# Side-chain changes in a minibinder against a bacterial divergent polysaccharide deacetylase family protein

The starting design was a 74-residue minibinder that met its target, a bacterial divergent polysaccharide deacetylase family protein or a domain of one, mainly through two helices.

Target sequence: MPEEPRREKEPPPAPMPRLALIIDDGGYNVDKIKAIMEAGCPLTVAILPNTPHARETALLAHRGGAEVMLHLPMEPKESDRYSLEKDTVLSGMGKNEVQEILERGLKEIPHVRGVNNHMGSKATEDMRVMRALMEILKKEGLYFVDSHTSPRTVGPQAARQAGVAFGNNARFIDPAKDLGAIKKAIRLAMKKAKKEGKAIAIGHPHPLTARAIREMIPEIEAAGIKLVRASEVVG

Starting binder: SLPEAFREVFMELNNAYVDLQDRRDDDDDDDEDDEELDAKSRGYKALFDLYDEAKPRPSPAGLEMLRARIARLR

Co-folded model of the target and the binder:
């Protein structure tokens, strides 16, 4: 239902479009996460387990008002399984194996509200492992955001079956390390938010990304879009 | 670096694929454009496969090939 103030004899207005910005790959450089958060808008930080500063990054992000996600390593295609990072969810894993991985990540990274995948082009196509993951997330009360590392992902189907609050990445904002290109990608995410009522965009802790987000805040607000944490746009 | 450039190309590929999916969502109930969109979808899926084949042994030629193919499908 629309949430805007009621006008005489008009139907309720549509809710304000919402945009959530997730900053991936936290855990390696605390200062870069600090710099992103200086933008002063609601943000979500997805933190890799088993990194030098994973716990510290989570505490900093939470104290600074950002939402915390677990950035869960998941098996990519064309990789040797034995070269993968510790605690990577593999296609074919059962619920107990996935649960052990998640428990270690959640113990290391406090304040986690949800999970998105790091890599995962193979694992996100495997309904068995994705169903197992979603059942655990449902029990833990955690949401999932699919980073879209495969066009054949079964993430939406698995989340729906388990009743897990879910979202899809609409756009990576910083593949080009160029201020103008990052701003253009943010504008494309804004367009999707206006069209669909909500959108999720993913960036990384780069100085130009930090600057682009900060400089775009007035334009986002002028467009009538509310910056929110990822938990506010998953469903 | 070459590994970093491949990560950037992956993000560009994913963005382009999502943009295609947004165009599908804009279609009316008439499926007149579905054949063209299906062909582009198959093209992007093949590009994801090519990316997965090239990523373990990254090369400047592989990078340029991926970039050129993304540009042609857009």
């Amino acid at each position: 239902m629309p949430e805007e103030p009621r006008r005489e004899k008009e139907p309720p207005p549509a809710p304000m479009p919402r945009l959530a910005l997730i900053i991936d790959d936290g855990g390696y450089n605390v200062d870069k996460i600090k710099a992103i958060m200086e933008a002063g808008c609601p943000l979500t930080v997805a933190i890799l387990p088993n990194t030098p500063h994973a716990r510290e990054t989570a505490l900093l992000a939470h104290r600074g008002g950002a939402e915390v996600m677990l950035h869960l390593p998941m098996e990519p295609k064309e990789s040797d399984r034995y070269s993968l990072e510790k605690d990577t969810v593999l296609s074919g894993m059962g619920k107990n194996e996935v649960q052990e991985i998640l428990e270690r990540g959640l113990k290391e990274i406090p304040h986690v509200r949800g999970v998105n995948n790091h890599m995962g082009s193979k694992a996100t196509e495997d309904m068995r492992v994705m169903r197992a993951l979603m059942e655990i997330l449902k029990k833990e009360g955690l949401y999932f955001v699919d980073s879209h590392t495969s066009p054949r992902t079964v993430g939406p189907q698995a989340a729906r079956q388990a009743g897990v609050a879910f979202g899809n990445n609409a756009r990576f904002i910083d593949p080009a390390k160029d201020l103008g290109a990052i701003k253009k990608a943010i504008r494309l995410a804004m367009k999707k938010a206006k069209k669909e009522g909500k959108a999720i965009a993913i960036g990384h802790p780069h100085p130009l990304t930090a600057r682009a987000i900060r400089e775009m805040i007035p334009e986002i607000e002028a467009a009538g879009i509310k910056l929110v944490r990822a938990s506010e746009v998953v469903g | 670096s070459l590994p970093e450039a491949f990560r950037e190309v992956f993000m560009e590929l994913n963005n382009a694929y999502v943009d295609l999916q947004d165009r599908r969502d804009d279609d009316d109930d008439d499926d007149e454009d579905d054949e063209e969109l299906d062909a582009k979808s198959r093209g992007y899926k093949a590009l994801f496969d090519l990316y997965d084949e090239a990523k373990p042994r990254p090369s400047p030629a592989g990078l340029e090939m991926l970039r050129a193919r993304i540009a042609r499908l857009r």

Binder helix 1 lay across target loops bearing His148, Phe172 and Pro175, with acidic residues paired to target Arg171, Lys177 and Lys192. Helix 2 met target Lys77, Pro151 and Arg152. All structures and binding effects described here were computed, not observed. Each mutant was compared with the baseline, the best design up to that point. Changes always refer to binder residues.

## 1. Asp19Lys

Placed in the starting design, Asp19Lys shifted predicted binding very unfavorably. Asp19, in helix 1, had formed a salt bridge with target Arg171, which lysine only grazed. Replacing an attraction with a like charge probably explained the loss.

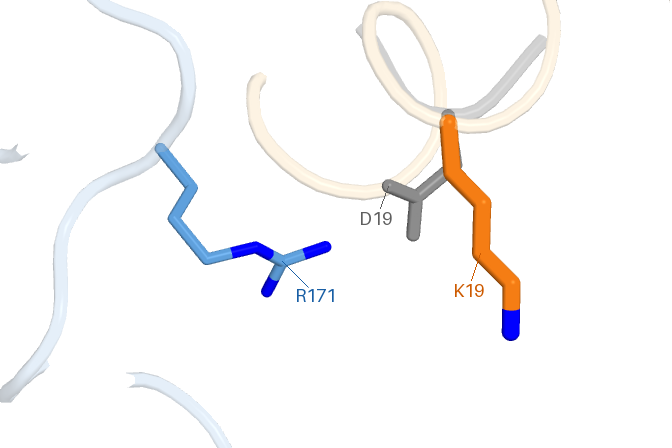
Asp19Lys beside target Arg171, with the old side chain in gray, the new one in orange and target residues in blue. Throughout, dashed lines are the polar contacts of just the one model drawn; the discussion ignores those that don't recur across predictions.

## 2. Tyr17Leu and Asp52Arg

The Tyr17Leu/Asp52Arg mutant was predicted to bind less tightly than the baseline. Leu17 kept tyrosine's contact with target Pro151. In helix 2, Asp52 had rested against target Lys77, whereas arginine brought positive charge near both Lys77 and Arg152, a plausible source of repulsion. The binder shifted, and its Pro56 left target Glu78.

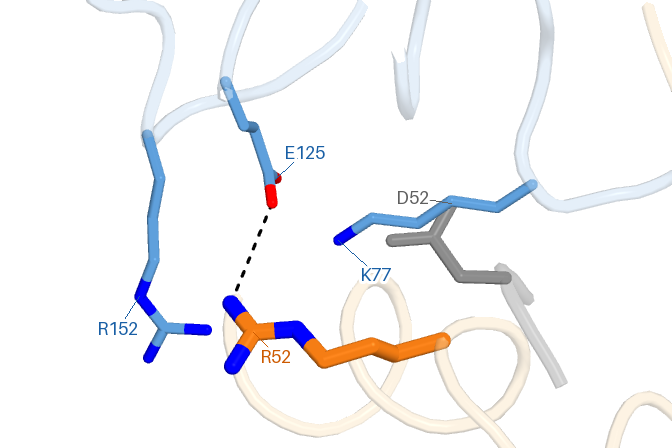
Asp52Arg near target Lys77, Glu125 and Arg152, with the old binder overlaid on the new pose.

## 3. Met11Leu and Lys45Arg

With Met11Leu and Lys45Arg, the modelled binder held the target far less firmly. Met11 had nestled against target Phe172, Pro175 and His204, and Lys45 against target Pro151. The mutant could not be placed reliably. Branched leucine may have fitted less well than flexible methionine, but neither change was isolated.

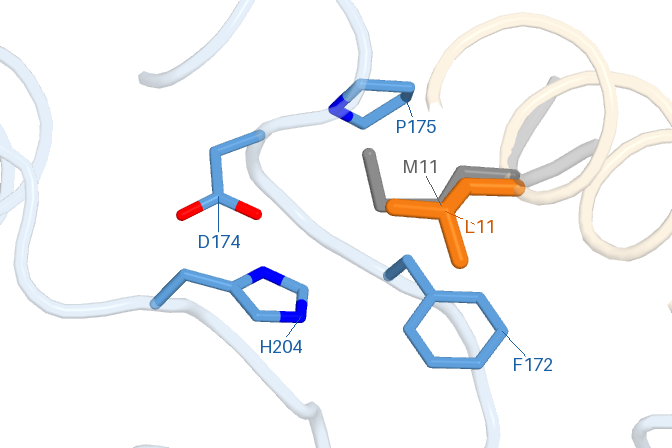
Met11Leu among target Phe172, Asp174, Pro175 and His204.

## 4. Asp52Tyr

There was reason to expect that Asp52Tyr made binding stronger. Aspartate had contacted only target Lys77. Tyrosine spanned target Lys77, Glu78 and Ser121 and hydrogen-bonded to the backbone of target Thr149, while binder Tyr51 replaced Pro56 against Glu78. A broad ring with a polar tip apparently suited this patch, and the mutant became the baseline.

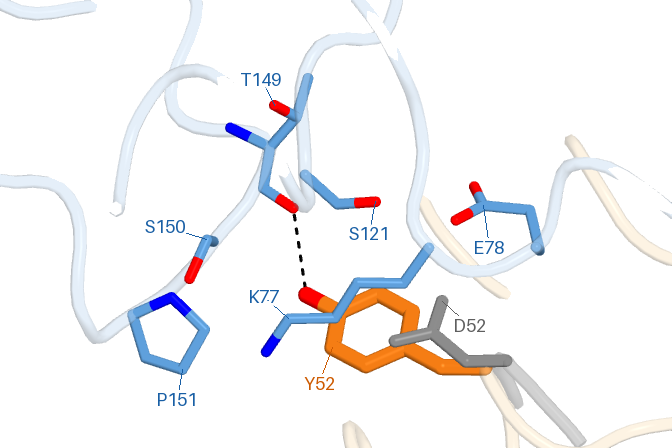
Asp52Tyr with target Lys77, Glu78, Ser121, Thr149, Ser150 and Pro151.

## 5. Glu8Asp and Asn14Thr

Swapped into the baseline, Glu8Asp and Asn14Thr boosted predicted binding. Asp8 retained the contact with target Pro175 and added a salt bridge to target Lys177. Thr14 still lay against target His148 and Phe172, though without asparagine's hydrogen bond to His148, and binder Lys55 reached target Glu78. The new charge pair may have helped, but the credit could not be divided. Both changes were carried forward.

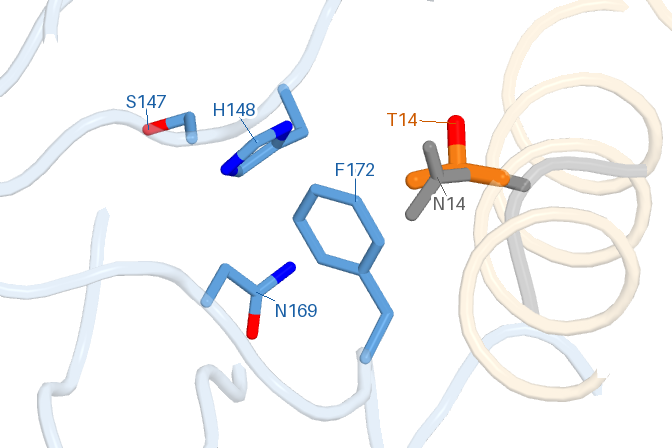
Asn14Thr with target Ser147, His148, Asn169 and Phe172.

## 6. Met11Arg and Phe48His

The next mutant, Met11Arg/Phe48His, hurt predicted binding severely. Arg11 kept methionine's partners and hydrogen-bonded to target His204, but carried a positive charge close to target Lys177. His48, like phenylalanine, rested on target Pro151. Both changes put polar groups into largely nonpolar contacts, a likely cost.

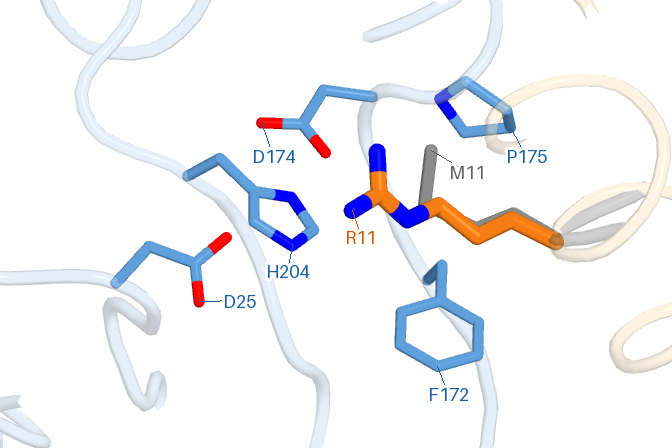
Met11Arg with target Asp25, Phe172, Asp174, Pro175 and His204.

## 7. Asp22Glu, Lys45Arg, Asp49Glu and Tyr52Phe

Together, Asp22Glu, Lys45Arg, Asp49Glu and Tyr52Phe moved computed binding unfavorably. Glu22 and Glu49 preserved the salt bridges to target Lys192 and Arg152, respectively, although Glu22 sat near the like charge of target Glu196. Arg45 lost lysine's contact with target Pro151. Phe52 packed as tyrosine had but lacked the hydroxyl that bonded to target Thr149. Either loss could have contributed.

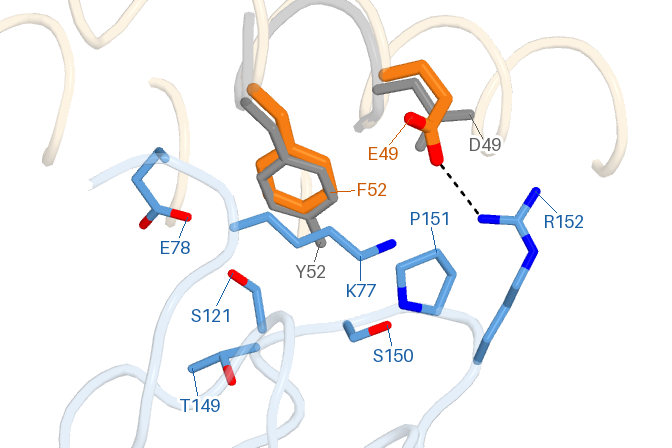
Tyr52Phe and Asp49Glu with target Lys77, Glu78, Ser121 and Thr149 through Arg152.

## 8. Arg7Gln, Phe48Val, Asp49Asn and Lys55Asp

The mutant carrying Arg7Gln, Phe48Val, Asp49Asn and Lys55Asp was predicted to bind far less tightly. Arg7 had no persistent partner in this baseline, and glutamine only brushed target Asp25 and His204. Val48 offered target Pro151 a smaller surface, neutral Asn49 gave up the salt bridge to target Arg152, and Asp55 left target Glu78. The binder moved, and new contacts, including binder Glu53 with Arg152, apparently did not compensate.

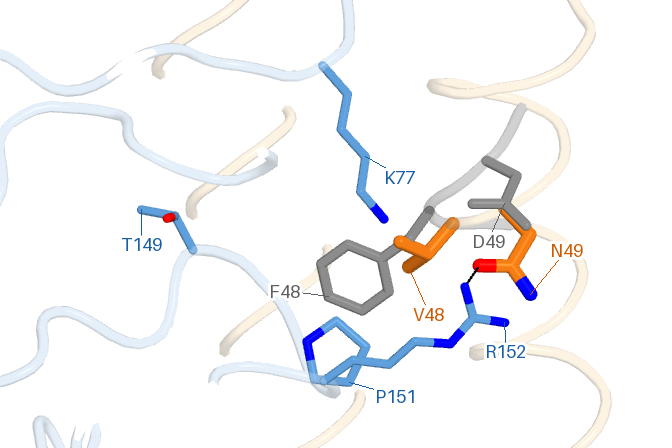
Phe48Val and Asp49Asn with target Lys77, Thr149, Pro151 and Arg152.

## 9. Glu12Leu and Asp22Phe

With Glu12Leu and Asp22Phe, the binder was expected to hold the target less firmly. Leu12 stayed against target Pro175. Phe22 traded the salt bridge to target Lys192 for packing against it, Ala170 and Glu196, while binder Asp19 took up the charge pairing. A nonpolar ring may have been poorly suited to such charged surroundings.

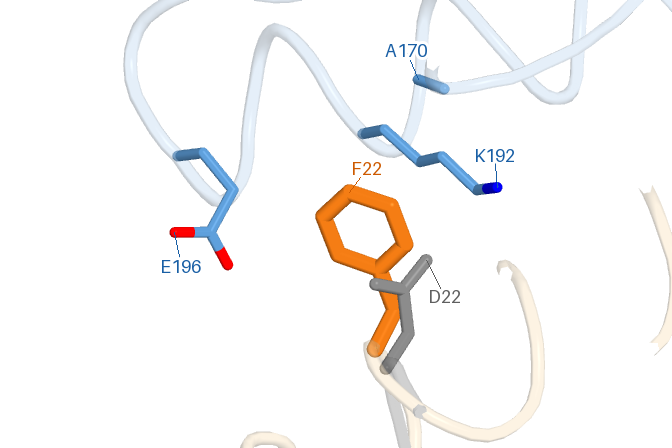
Asp22Phe with target Ala170, Lys192 and Glu196.

## 10. Arg7Ile and Asp26Tyr

The calculations gave reason to expect weaker binding with Arg7Ile and Asp26Tyr. Ile7 found a new contact with target Tyr82. In the loop after helix 1, however, Tyr26 scarcely reached target Lys195, with which aspartate had formed a salt bridge. Binder Lys55 also left target Glu78. These losses may have outweighed the gains.

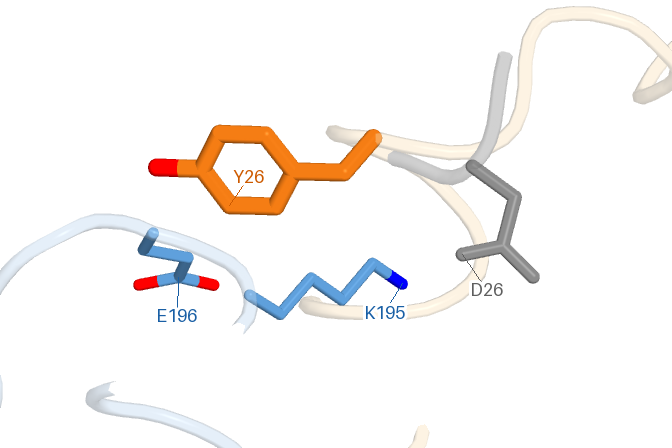
Asp26Tyr near target Lys195 and Glu196.

## 11. Arg7Asn, Asp19Asn, Lys45Glu and Phe48Ile

Introduced into the baseline, Arg7Asn, Asp19Asn, Lys45Glu and Phe48Ile impaired modelled binding. Position 7 remained unengaged, and Asn19 reduced the salt bridge with target Arg171 to a hydrogen bond. Ile48 stayed on target Pro151, but Glu45 left it and only skimmed target Arg152. Binder Tyr44 replaced Tyr17 against Pro151. The result was consistent with a need for negative charge at position 19, without isolating it.

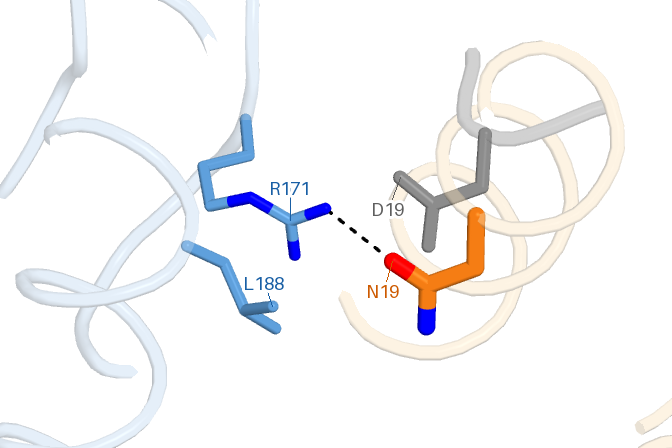
Asp19Asn with target Arg171 and Leu188.

## 12. Val18Ile, Asp33Ser, Leu50Phe and Arg57Asn

The combination of Val18Ile, Asp33Ser, Leu50Phe and Arg57Asn helped predicted binding. Isoleucine, one carbon larger than valine, extended the helix 1 contact from target Ala170 to Asn169 as well. The other positions had no lasting target contact before or after. Fuller packing was a plausible cause, though indirect effects could not be excluded. All four changes entered the baseline.

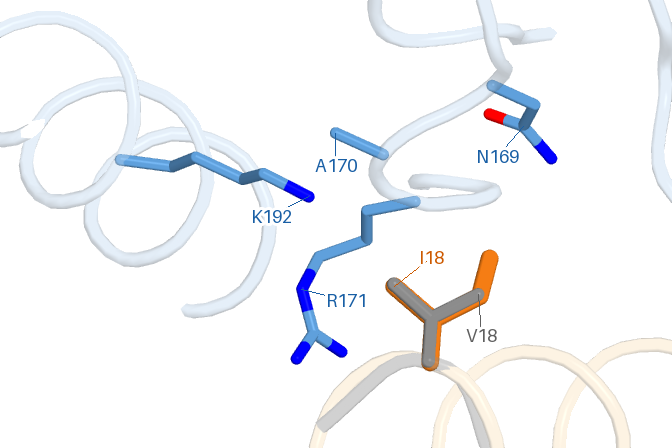
Val18Ile with target Asn169, Ala170, Arg171 and Lys192.

## 13. Asn15Gly, Asp49Glu, Tyr51Arg and Tyr52Asp

Asn15Gly, Asp49Glu, Tyr51Arg and Tyr52Asp together shifted predicted binding sharply for the worse. No dependable pose emerged, so the new contacts were unknown. The changes removed the Asn15 side chain, which had touched target Arg171 and hydrogen-bonded to the backbone of target Phe172, along with both tyrosines against target Glu78. Glycine may also have destabilized helix 1. Glu49 conserved the charge that had paired with target Arg152.

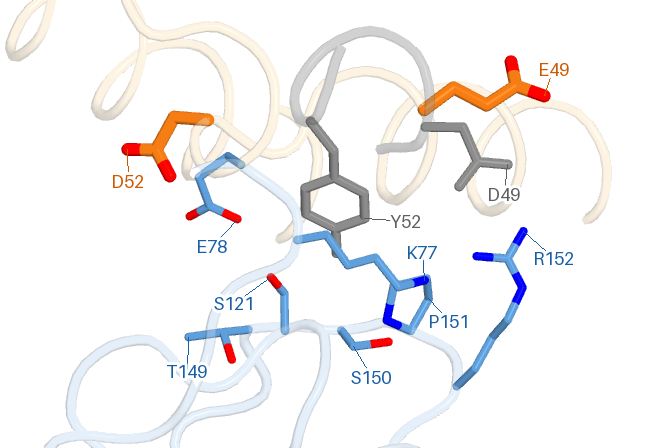
Tyr52Asp and Asp49Glu, laid onto the earlier pose, with target Lys77, Glu78, Ser121 and Thr149 through Arg152.

## 14. Glu4Arg, Glu12Leu, Tyr17Ala and Phe48Tyr

The modelled complex with Glu4Arg, Glu12Leu, Tyr17Ala and Phe48Tyr was much less tight than the baseline. Arg4 hydrogen-bonded to target His206 but turned a salt bridge with target Lys177 into a meeting of like charges. Ala17 no longer reached target Pro151, while Leu12 and Tyr48 kept their proline contacts. The binder shifted, and its Asp49 lost target Arg152. Charge reversal and lost packing were both likely contributors.

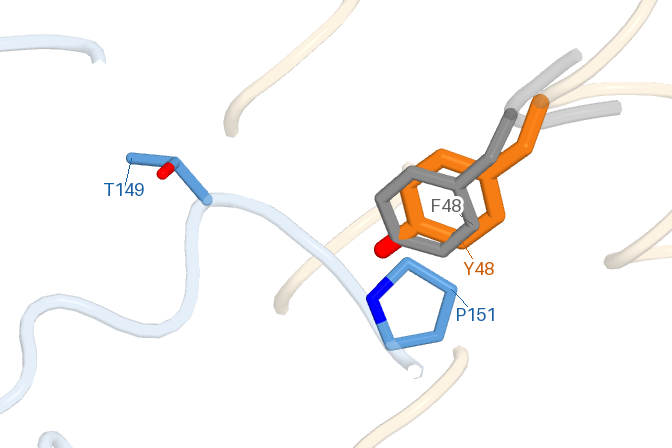
Phe48Tyr with target Thr149 and Pro151.

## 15. Glu12Phe and Asp19Leu

With Glu12Phe and Asp19Leu, the predicted hold on the target was far weaker. Phe12 remained on target Pro175. Leu19 exchanged the salt bridge for packing against target His148 and Asn169 through Phe172, as the binder moved and its Thr14 and Ile18 lost contacts. Broader nonpolar contact seemed a poor substitute for pairing with Arg171.

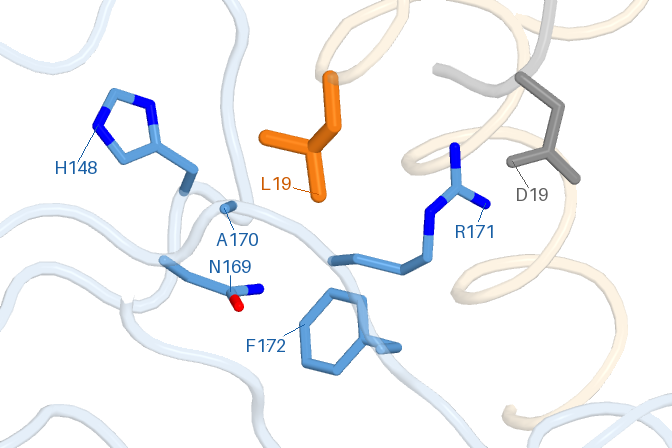
Asp19Leu with target His148 and Asn169 through Phe172, with the old binder overlaid on the new pose.

## 16. Asp22Glu and Lys45Phe

Asp22Glu with Lys45Phe was expected to make binding neither appreciably stronger nor weaker. Glu22 still touched target Lys192 but lost both the salt bridge and the unfavorable proximity to target Glu196. Phe45 extended lysine's contact with target Pro151 to Arg152. These effects may have offset one another, and the baseline was retained.

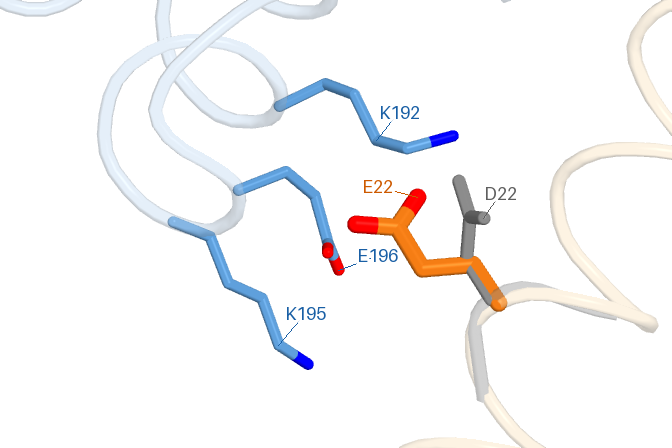
Asp22Glu with target Lys192, Lys195 and Glu196.

## 17. Asp49Glu and Lys55Phe

Swapped into the baseline, Asp49Glu and Lys55Phe left computed binding essentially unaltered. The longer Glu49 kept the salt bridge to target Arg152 and added one to target Lys77, while Phe55 lay against target Glu78 as lysine had. The contacts did not explain the lack of benefit, and neither change was kept.

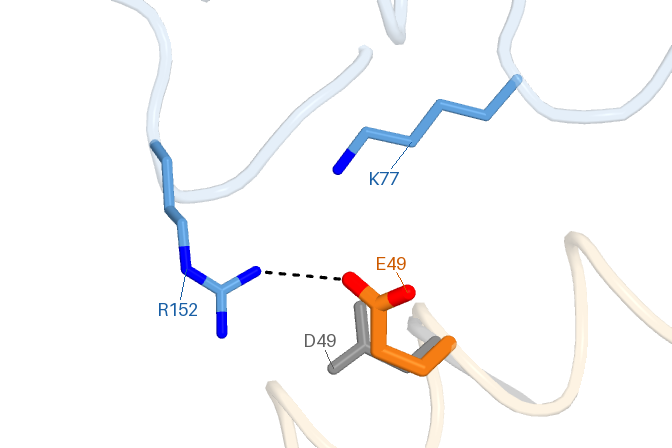
Asp49Glu with target Lys77 and Arg152.

## Final design and target preferences

The best design was mutant 12, which combined Glu8Asp, Asn14Thr, Val18Ile, Asp33Ser, Leu50Phe, Asp52Tyr and Arg57Asn. It was predicted to bind far better than the starting design, with a confidently modelled interface.

Final binder: SLPEAFRDVFMELTNAYIDLQDRRDDDDDDDESDEELDAKSRGYKALFDFYYEAKPNPSPAGLEMLRARIARLR

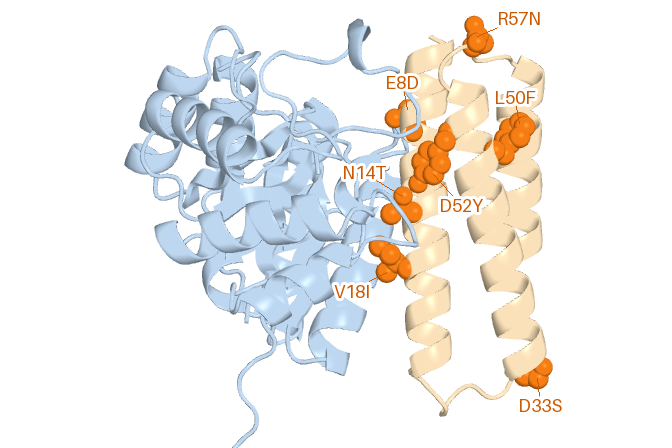
The final complex, with the target in pale blue, the binder in pale orange and side chains differing from the start as orange spheres.

The predictions favored acidic binder residues along the target's basic side chains: Glu4 at Lys177, Asp19 at Arg171, Asp22 at Lys192, Asp26 at Lys195 and either aspartate or glutamate at position 49, opposite Arg152. They also favored binder Met11 against target Phe172, Pro175 and His204, Asn15 at the Phe172 backbone, and compact Thr14 and Ile18 beside His148 and Ala170, respectively. The best design covered target Pro151 with the rings of binder Tyr17 and Phe48, and its Tyr52 combined packing with a hydrogen bond to the target backbone.

Only the changes to Lys19 and Tyr52 were tested alone, so the other preferences were less certain. Overall, the predictions argued against positive charge at binder positions 4, 11, 19 and 52, against stripping the side chains that covered target Pro151, and against trading salt bridges for nonpolar bulk.